# Fitting a minibinder to a protein-tyrosine-phosphatase

How can a binder cover greasy side chains while accommodating the charges and backbone groups beside them? This site on a Pseudomonadota protein-tyrosine-phosphatase presents all three, on a helical face and an adjoining loop. The binder is a helical protein of 69 residues. All structures and binding effects here are computed, not measured in a laboratory.

Target: MTDTIRSVLFVCLGNICRSPSAEAVFRHKAEEKGLLLKIDSAGTQGYHTGASPDERSVEAGSARGYNFDGITCRKVTKQDFSDFDLIIAMDEMNLRGLQSECPEQYQDKIKLFMSFSGLDDDIIPDPYYGGKKGFEYVLDLIEASADGLVEHISALLVLEE

Starting binder: QYSPREARRIKLGFRHVYRLLLSRLGPDQPARAEEIAARVLSRSGYSPEIIEASLREVRRHADAGEIWR

This is the structural model for those sequences.
């Protein structure tokens, strides 16, 4: 594990609900704190490659002020494990899927998003088949996790100074 | 001000950052870890009151041996 994080990849199943929201939320919060990071998102599955994020996620996130422009669904590639300093899974299935594809030398880059939140919740659940309340709940968890991740990265930068 | 849920998250986030810093600095530098963690949260816009409360929590848990894990 490197001491400095300059690139973050958010990963869920389809890259249409959770990881695009994580990308948009984290980009916003990182910019607020002056962090200059490469930020992207991807899915463990490629069924939606080329698609825009789910409109329900965009509606809920945009209502909170987050910008989803330019986010396009794609599948995780082998190159992602070398290109990104930190690779963030939304749930245990995403985590195991990433670990199964990840070269041994990069395994410690893979973390659960909720591990940064300080909350008791273990994972960010898939809202795809849920109602509007599910998308709001997911955003609440994403915001908490993103705040913690910003704090984590900021601490590493201060330590390097 | 902070809701109870927000305050809890902030304190636990502070503990996470503190533990990270100790793992990198070494267990004999708790004061340096405290200083850096407080600076990080201050730059993030958190109030001095919640930062002080967070410091008290990590110091209390350190006396109990819980933080050092």
């Amino acid at each position: 594990m490197t001491d400095t994080i300059r690139s973050v990849l958010f990963v869920c199943l389809g890259n249409i609900c959770r990881s695009p929201s994580a990308e948009a939320v984290f980009r916003h919060k990182a910019e607020e704190k002056g962090l200059l990071l490469k930020i992207d998102s991807a899915g463990t599955q490629g069924y939606h490659t080329g698609a825009s994020p789910d409109e329900r996620s965009v509606e809920a996130g945009s209502a909170r002020g987050y910008n989803f422009d330019g986010i396009t669904c794609r599948k995780v590639t082998k190159q992602d494990f070398s290109d990104f300093d930190l690779i963030i899974a939304m749930d245990e299935m995403n985590l195991r899927g990433l670990q199964s594809e990840c070269p041994e030398q990069y395994q410690d880059k893979i973390k659960l998003f909720m591990s940064f939140s300080g909350l008791d919740d273990d994972i960010i659940p898939d809202p795809y088949y849920g109602g509007k309340k599910g998308f709001e709940y997911v955003l609440d968890l994403i915001e908490a996790s993103a705040d913690g991740l910003v704090e984590h990265i900021s601490a590493l930068l201060v330590l390097e100074e | 001000q902070y809701s109870p849920r927000e305050a809890r998250r902030i304190k636990l986030g502070f503990r996470h950052v503190y533990r990270l810093l100790l793992s990198r600095l070494g267990p004999d530098q708790p004061a340096r870890a405290e200083e850096i963690a407080a600076r990080v949260l201050s730059r993030s816009g958190y109030s001095p009151e919640i930062i002080e409360a967070s410091l008290r929590e990590v110091r209390r848990h350190a006396d109990a041996g819980e933080i050092w894990r």

Mutations are always in the binder, and each candidate is built from and compared with the best design so far.

## The binder's two contact helices

Problem: How do Arg9Leu and Val17Leu in helix 1 fare with Arg39Lys in helix 2?

Solution: The predicted effect is strongly negative, and no reliable complex emerges. Originally, Arg9 rests on target Ala144 and forms a salt bridge with target Glu151, which Val17 also touches. Arg39 only grazes the target. Losing the bridge may matter, but no mutation is isolated.

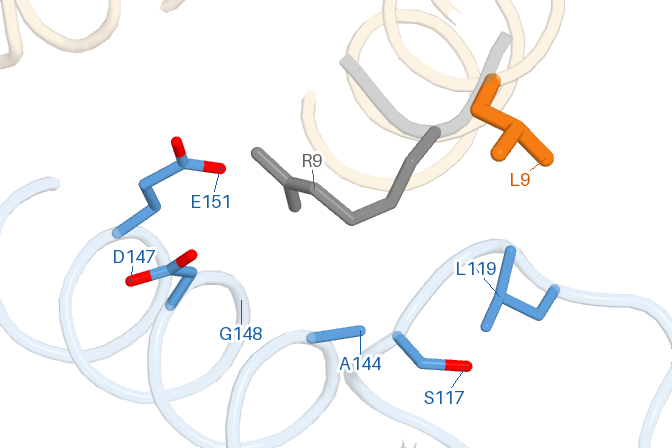
Arg9Leu is shown with the old side chain gray, the new one orange, and target residues, including Ala144 and Glu151, blue. The close-ups each come from a single predicted structure, whose polar contacts are dashed; the text follows the consensus of the predictions, so the two can differ.

Problem: What follows from Gly13Asn in helix 1 and Leu41Phe in helix 2?

Solution: The pair is predicted to be helpful and is carried forward. Gly13 scarcely reaches target Glu151, whereas Asn13 hydrogen-bonds to it and to the backbone of target Gly118. Phe41, like the leucine, lies against target Glu151. Arg9 gives up its bridge and settles on target Ser117 and Gly118. The new hydrogen bonds plausibly help, though either mutation could be responsible.

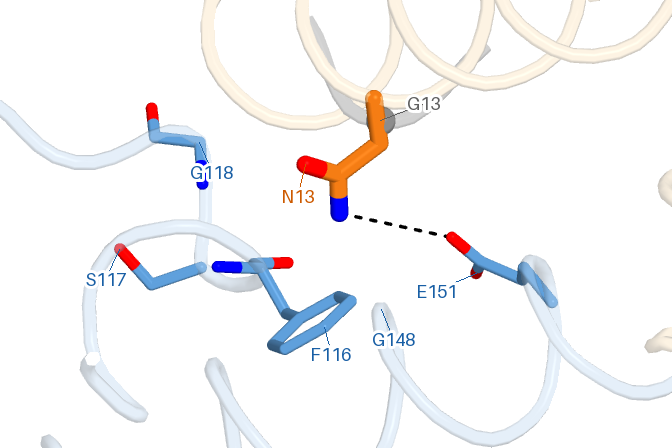
Gly13Asn appears beside target Gly118 and Glu151.

Problem: What does Leu20Ile do in helix 1?

Solution: It comes out far behind in the prediction. Leucine contacts target His152 and Leu156, while isoleucine keeps only the histidine. The two are equal in size, so shape and reach probably explain the difference.

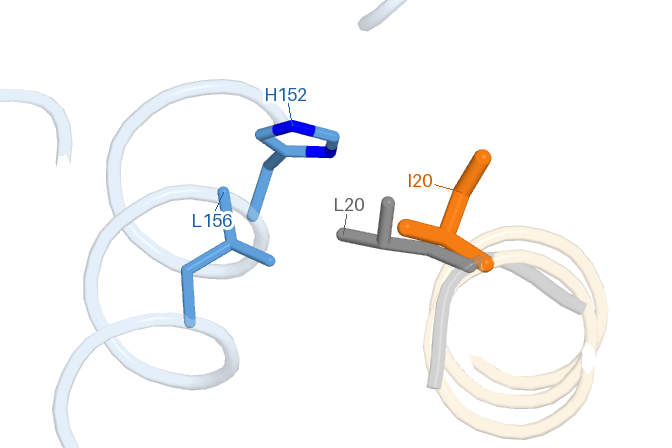
Leu20Ile is drawn with target His152 and Leu156.

Problem: How does a candidate with Leu20Ser, Arg24Asn and Phe41Ala compare?

Solution: It falls far behind, with no dependable binding arrangement predicted. The original side chains cover target His152 and Leu156, Leu159, and Glu151, respectively. Shortening all three probably removes too much packing.

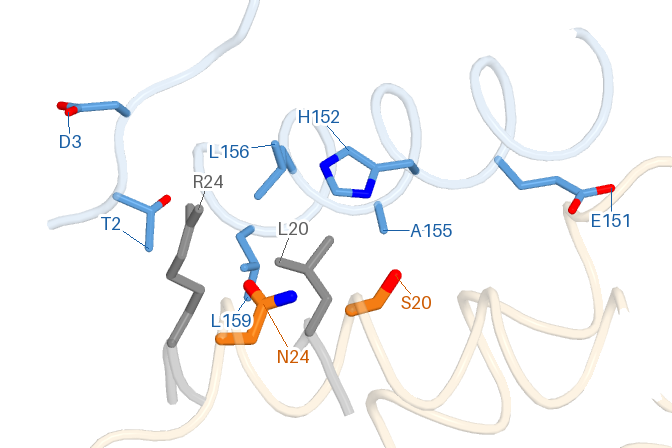
Arg24Asn and Leu20Ser are overlaid on the earlier pose, near target His152, Leu156 and Leu159.

Problem: What happens when Asn13Val accompanies Ile36Asp in helix 2?

Solution: The combination is predicted to be very harmful, leaving the binder's placement uncertain. Valine cannot supply asparagine's side-chain hydrogen bonds, and aspartate puts a charge where Ile36 meets the nonpolar target Val158. Either could be costly.

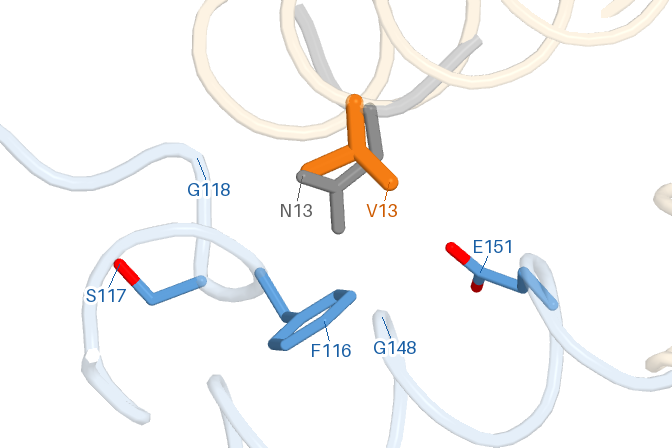
Asn13Val is overlaid on the earlier pose, beside target Gly118 and Glu151.

## The target's loop and the adjoining face

Problem: What is the effect of Arg5Glu and Leu12Phe, both in helix 1?

Solution: The predicted effect is negative. Phe12 keeps leucine's contact with target Gly118 and adds target Ser117, but Glu5 loses arginine's salt bridge to target Asp121. The bridge from Arg8 to target Asp120 and the hydrogen bonds of Asn13 also disappear. The added packing apparently cannot repay these polar losses.

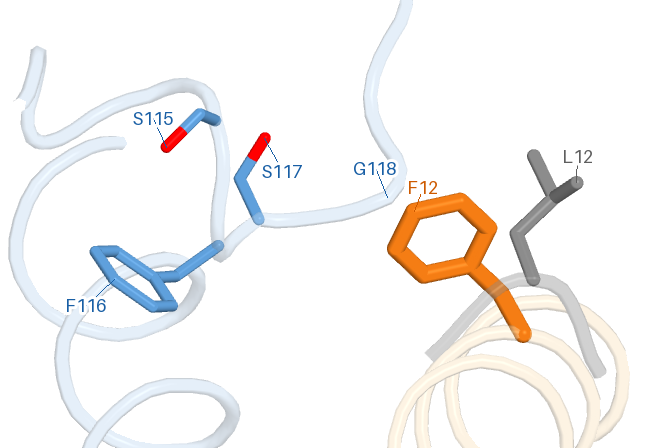
Leu12Phe appears with target Ser117 and Gly118.

Problem: Where do Leu20Ala and Phe41Tyr leave the design?

Solution: It lands far behind in the prediction, without a trustworthy docked structure. Alanine likely cannot span target His152 and Leu156 as leucine does. The contribution of the hydroxyl added to the ring near target Glu151 is unclear.

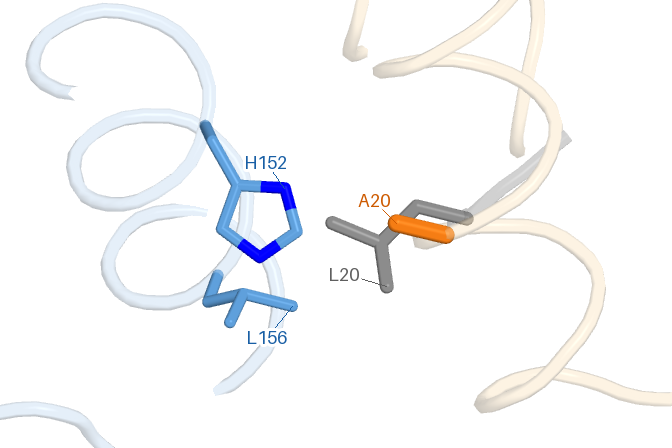
Leu20Ala is shown near target His152 and Leu156.

Problem: How do Arg8Ala, Arg9His and Leu25Ile act together along helix 1?

Solution: Their predicted effect is strongly negative, and the binder finds no convincing position. Alanine cannot keep Arg8's bridge to target Asp120. The other mutations may disturb Arg9's packing along target Ser117 to Leu119 and Leu25's against target Leu159.

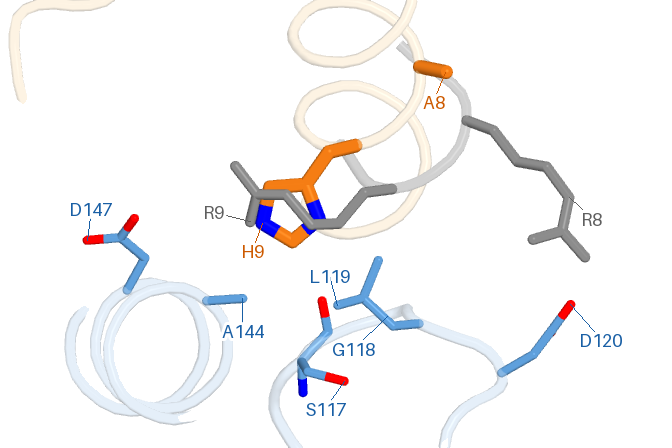
Arg9His and Arg8Ala are drawn with target Ser117, Gly118, Leu119 and Asp120.

Problem: What does Leu12Arg do by itself?

Solution: It comes out far ahead in the prediction and joins the best design so far. Leucine merely rests on target Gly118. Arginine keeps that contact, hydrogen-bonds to the same residue's backbone and forms a salt bridge with target Asp120. Arg9 also gains a hydrogen bond to the backbone of target Ser117. A long, positive hydrogen-bond donor seems well matched to this acidic loop.

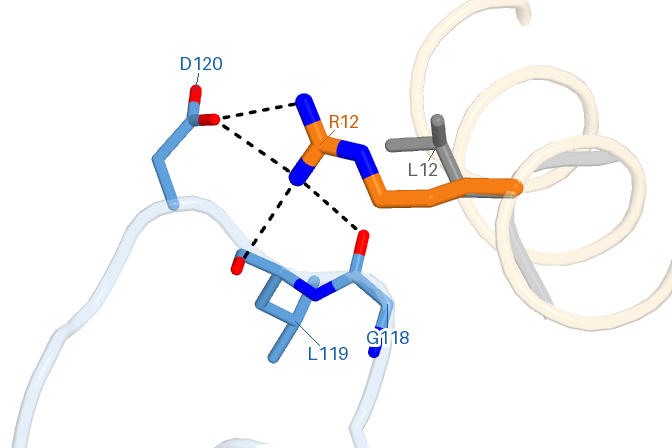
Leu12Arg appears beside target Gly118, Leu119 and Asp120.

## Around target Glu151 and His152

Problem: What results from Arg9Ser, Leu21Ile and, in helix 2, Val40Glu?

Solution: The set is predicted to be very harmful. Ser9 retains the backbone hydrogen bond but loses most of arginine's packing, while Ile21 preserves contact with target Ala155 and Leu159. Glu40 bridges to target Lys33, yet brings negative charge close to target Glu151, which valine packs against. Repulsion and lost packing may outweigh the new bridge.

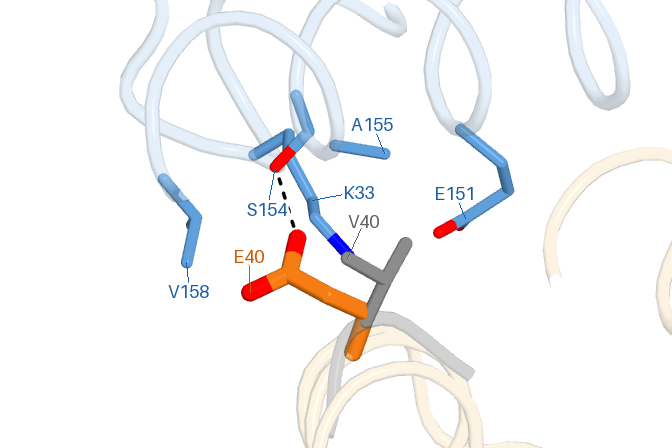
Val40Glu is shown among target Lys33, Glu151, Ser154 and Val158.

Problem: How does Phe41Lys fare alone?

Solution: The predicted effect is strongly negative. Lysine still lies against target Glu151 and even adds a salt bridge, but Arg9 loses packing and Asn13 switches its backbone partner from target Gly118 to Phe116. The charge pair perhaps fails to repay the removal of water from lysine and the loss of a broad ring.

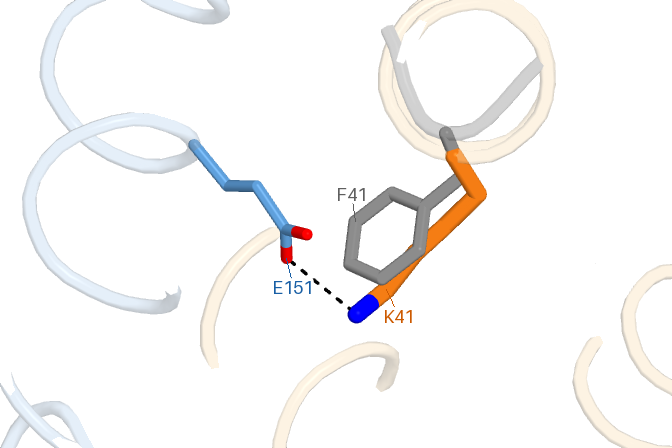
Phe41Lys is drawn next to target Glu151.

Problem: What happens with Leu20Ala as the only mutation?

Solution: This candidate ends up far behind in the prediction. Alanine loses target Leu156 and only brushes target His152. Together with the isoleucine result, this suggests that position 20 needs to reach both.

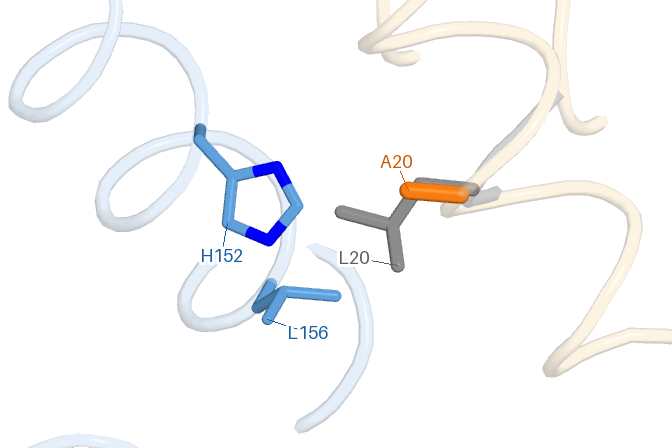
Leu20Ala appears with target His152 and Leu156.

Problem: What do Arg9Ser, Asn13Leu and Leu20Ser do together?

Solution: They are predicted to be very harmful. Ser9 and Ser20 trade packing for hydrogen bonds, to the target's Gly118 backbone and His152 respectively. Leu13 does the reverse, giving up a bond to target Gly118 to touch target Gly148. The new contacts seem poor substitutes, though their separate effects are unknown.

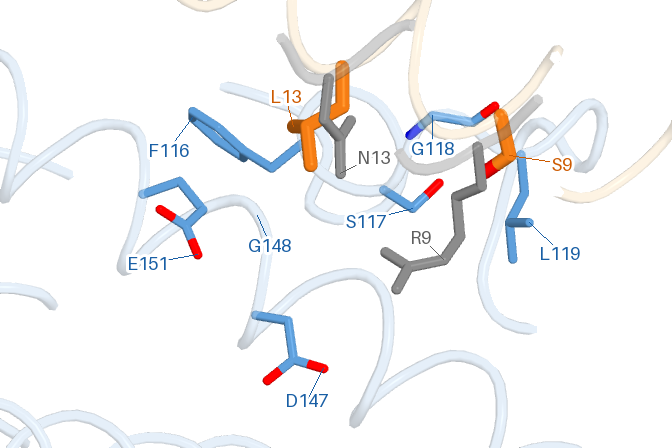
Arg9Ser and Asn13Leu are shown near target Ser117, Gly118 and Gly148.

## The flanks of the interface

Problem: How does Arg5Trp combine with Ile36Ser and Ser44Gln in helix 2?

Solution: The predicted effect is strongly negative, with no well-defined complex. Arg5 and Ser44 have only glancing contacts in the best design so far, whereas Ile36 lies on target Val158 and Leu159. Losing that nonpolar cover is one plausible cause.

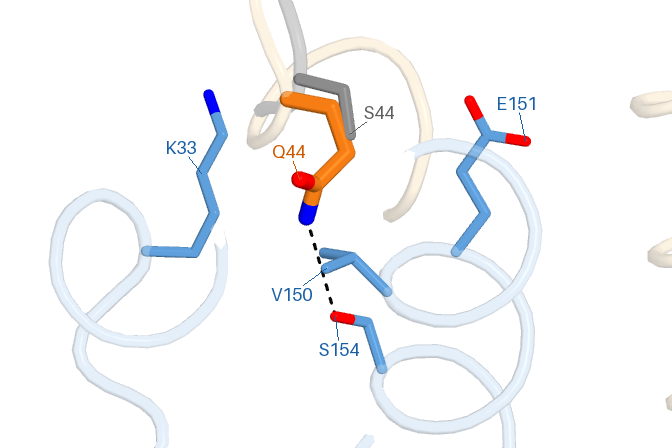
Ser44Gln is drawn with target Lys33, Val150 and Glu151.

Problem: What comes of Arg9His, Val17Ile and Phe41Trp?

Solution: The candidate trails far behind in the prediction and cannot be placed reliably. Histidine lacks arginine's reach along the target loop, and the other mutations enlarge side chains already against target Glu151, possibly crowding it.

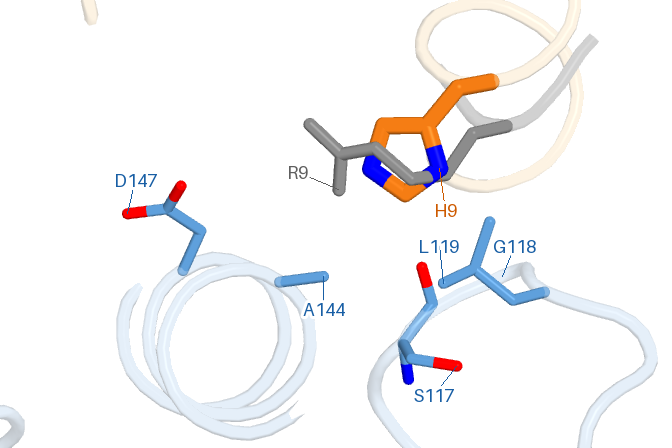
Arg9His appears near target Ser117, Leu119 and Ala144.

Problem: How do Ile36Leu, Ser44Leu and, in helix 3, His61Gln compare?

Solution: Their predicted effect is positive, and all three are kept. Where serine hardly touches, Leu44 packs against target Lys33, Val150 and Glu151, with a backbone hydrogen bond to that lysine. Leu36 keeps target Val158 but not Leu159, and position 61 has no lasting contact before or after. Leu44 is the likeliest contributor, although no candidate isolates it.

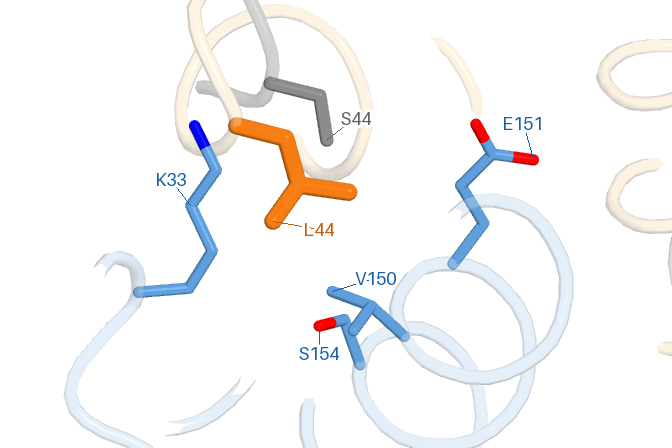
Ser44Leu is shown among target Lys33, Val150 and Glu151.

Problem: What is the effect of Arg12Ala, Leu25Ile and Arg39Leu?

Solution: The trio is predicted to be very harmful. Ala12 still touches target Gly118 but loses the bridge to target Asp120, and Ile25 nearly loses target Leu159. Position 39 remains peripheral. The result fits a useful role for Arg12, though lost packing may also count.

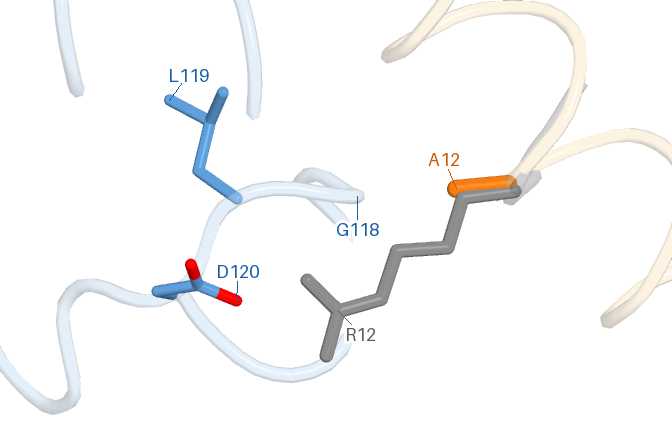
Arg12Ala is drawn beside target Gly118 and Asp120.

Problem: What follows from Arg5Ala, Asn13Arg and, in helix 3, Ser54Ala?

Solution: They are predicted to be harmless but offer no clear gain, so they are not kept. Asn13's hydrogen bonds to target Glu151 and the target's Phe116 and Gly118 backbone give way to Arg13's salt bridge with that glutamate and bond to the backbone of target Ser117. This may be an even exchange, since positions 5 and 54 have little or no contact.

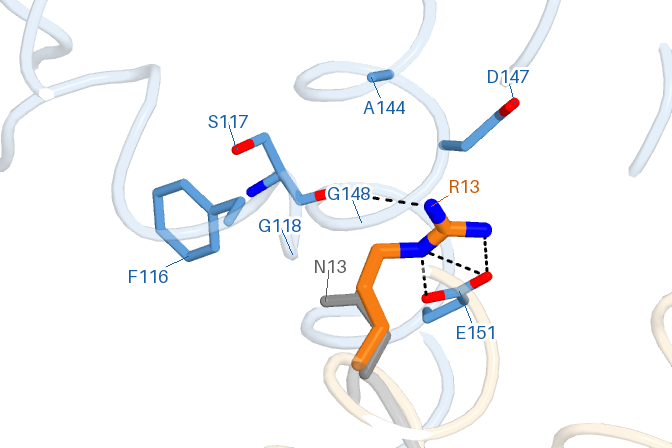
Asn13Arg appears with target Phe116, Ser117, Gly118 and Glu151.

## The whole interface

The best design overall carries Leu12Arg, Gly13Asn, Ile36Leu, Leu41Phe, Ser44Leu and His61Gln. It comes out far ahead of the start in the prediction, with a confidently modelled interface.

Final binder: QYSPREARRIKRNFRHVYRLLLSRLGPDQPARAEELAARVFSRLGYSPEIIEASLREVRRQADAGEIWR

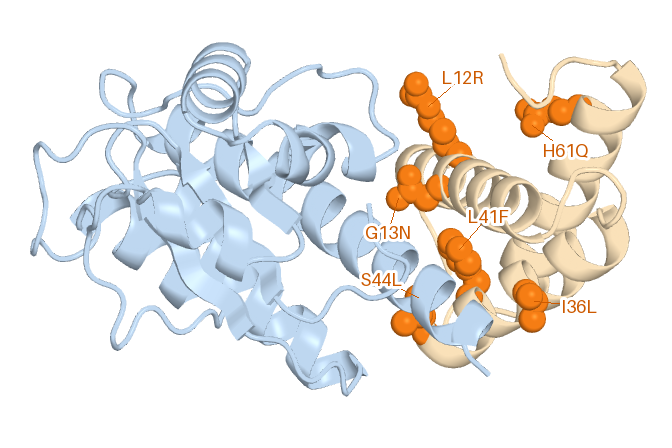
The final complex shows the target in pale blue and the binder in pale orange, with side chains that differ from the start as orange spheres.

Along the target's acidic loop, the predictions favor long positive side chains and hydrogen-bond donors. Arg12, paired with target Asp120, has the clearest support. Arg9 lies along the loop and bridges to target Asp147, while position 13 appears to accept asparagine or arginine.

On the helical face, they favor well-fitted nonpolar side chains. Leu20 spans target His152 and Leu156, Leu21 and Leu25 cover target Leu159, and Leu36 and Val40 meet target Val158. Even the charged target Glu151 takes packing from Val17, Phe41 and Leu44, while Asn13 and Tyr46 supply its hydrogen bonds.

The predictions argue against shortening Leu20, moving its branch point, or trading Phe41 for lysine. With less certainty, because these mutations come in groups, they also disfavor shortening Arg9 or Arg12, making position 13 a greasy residue, and placing acids at positions 36 and 40.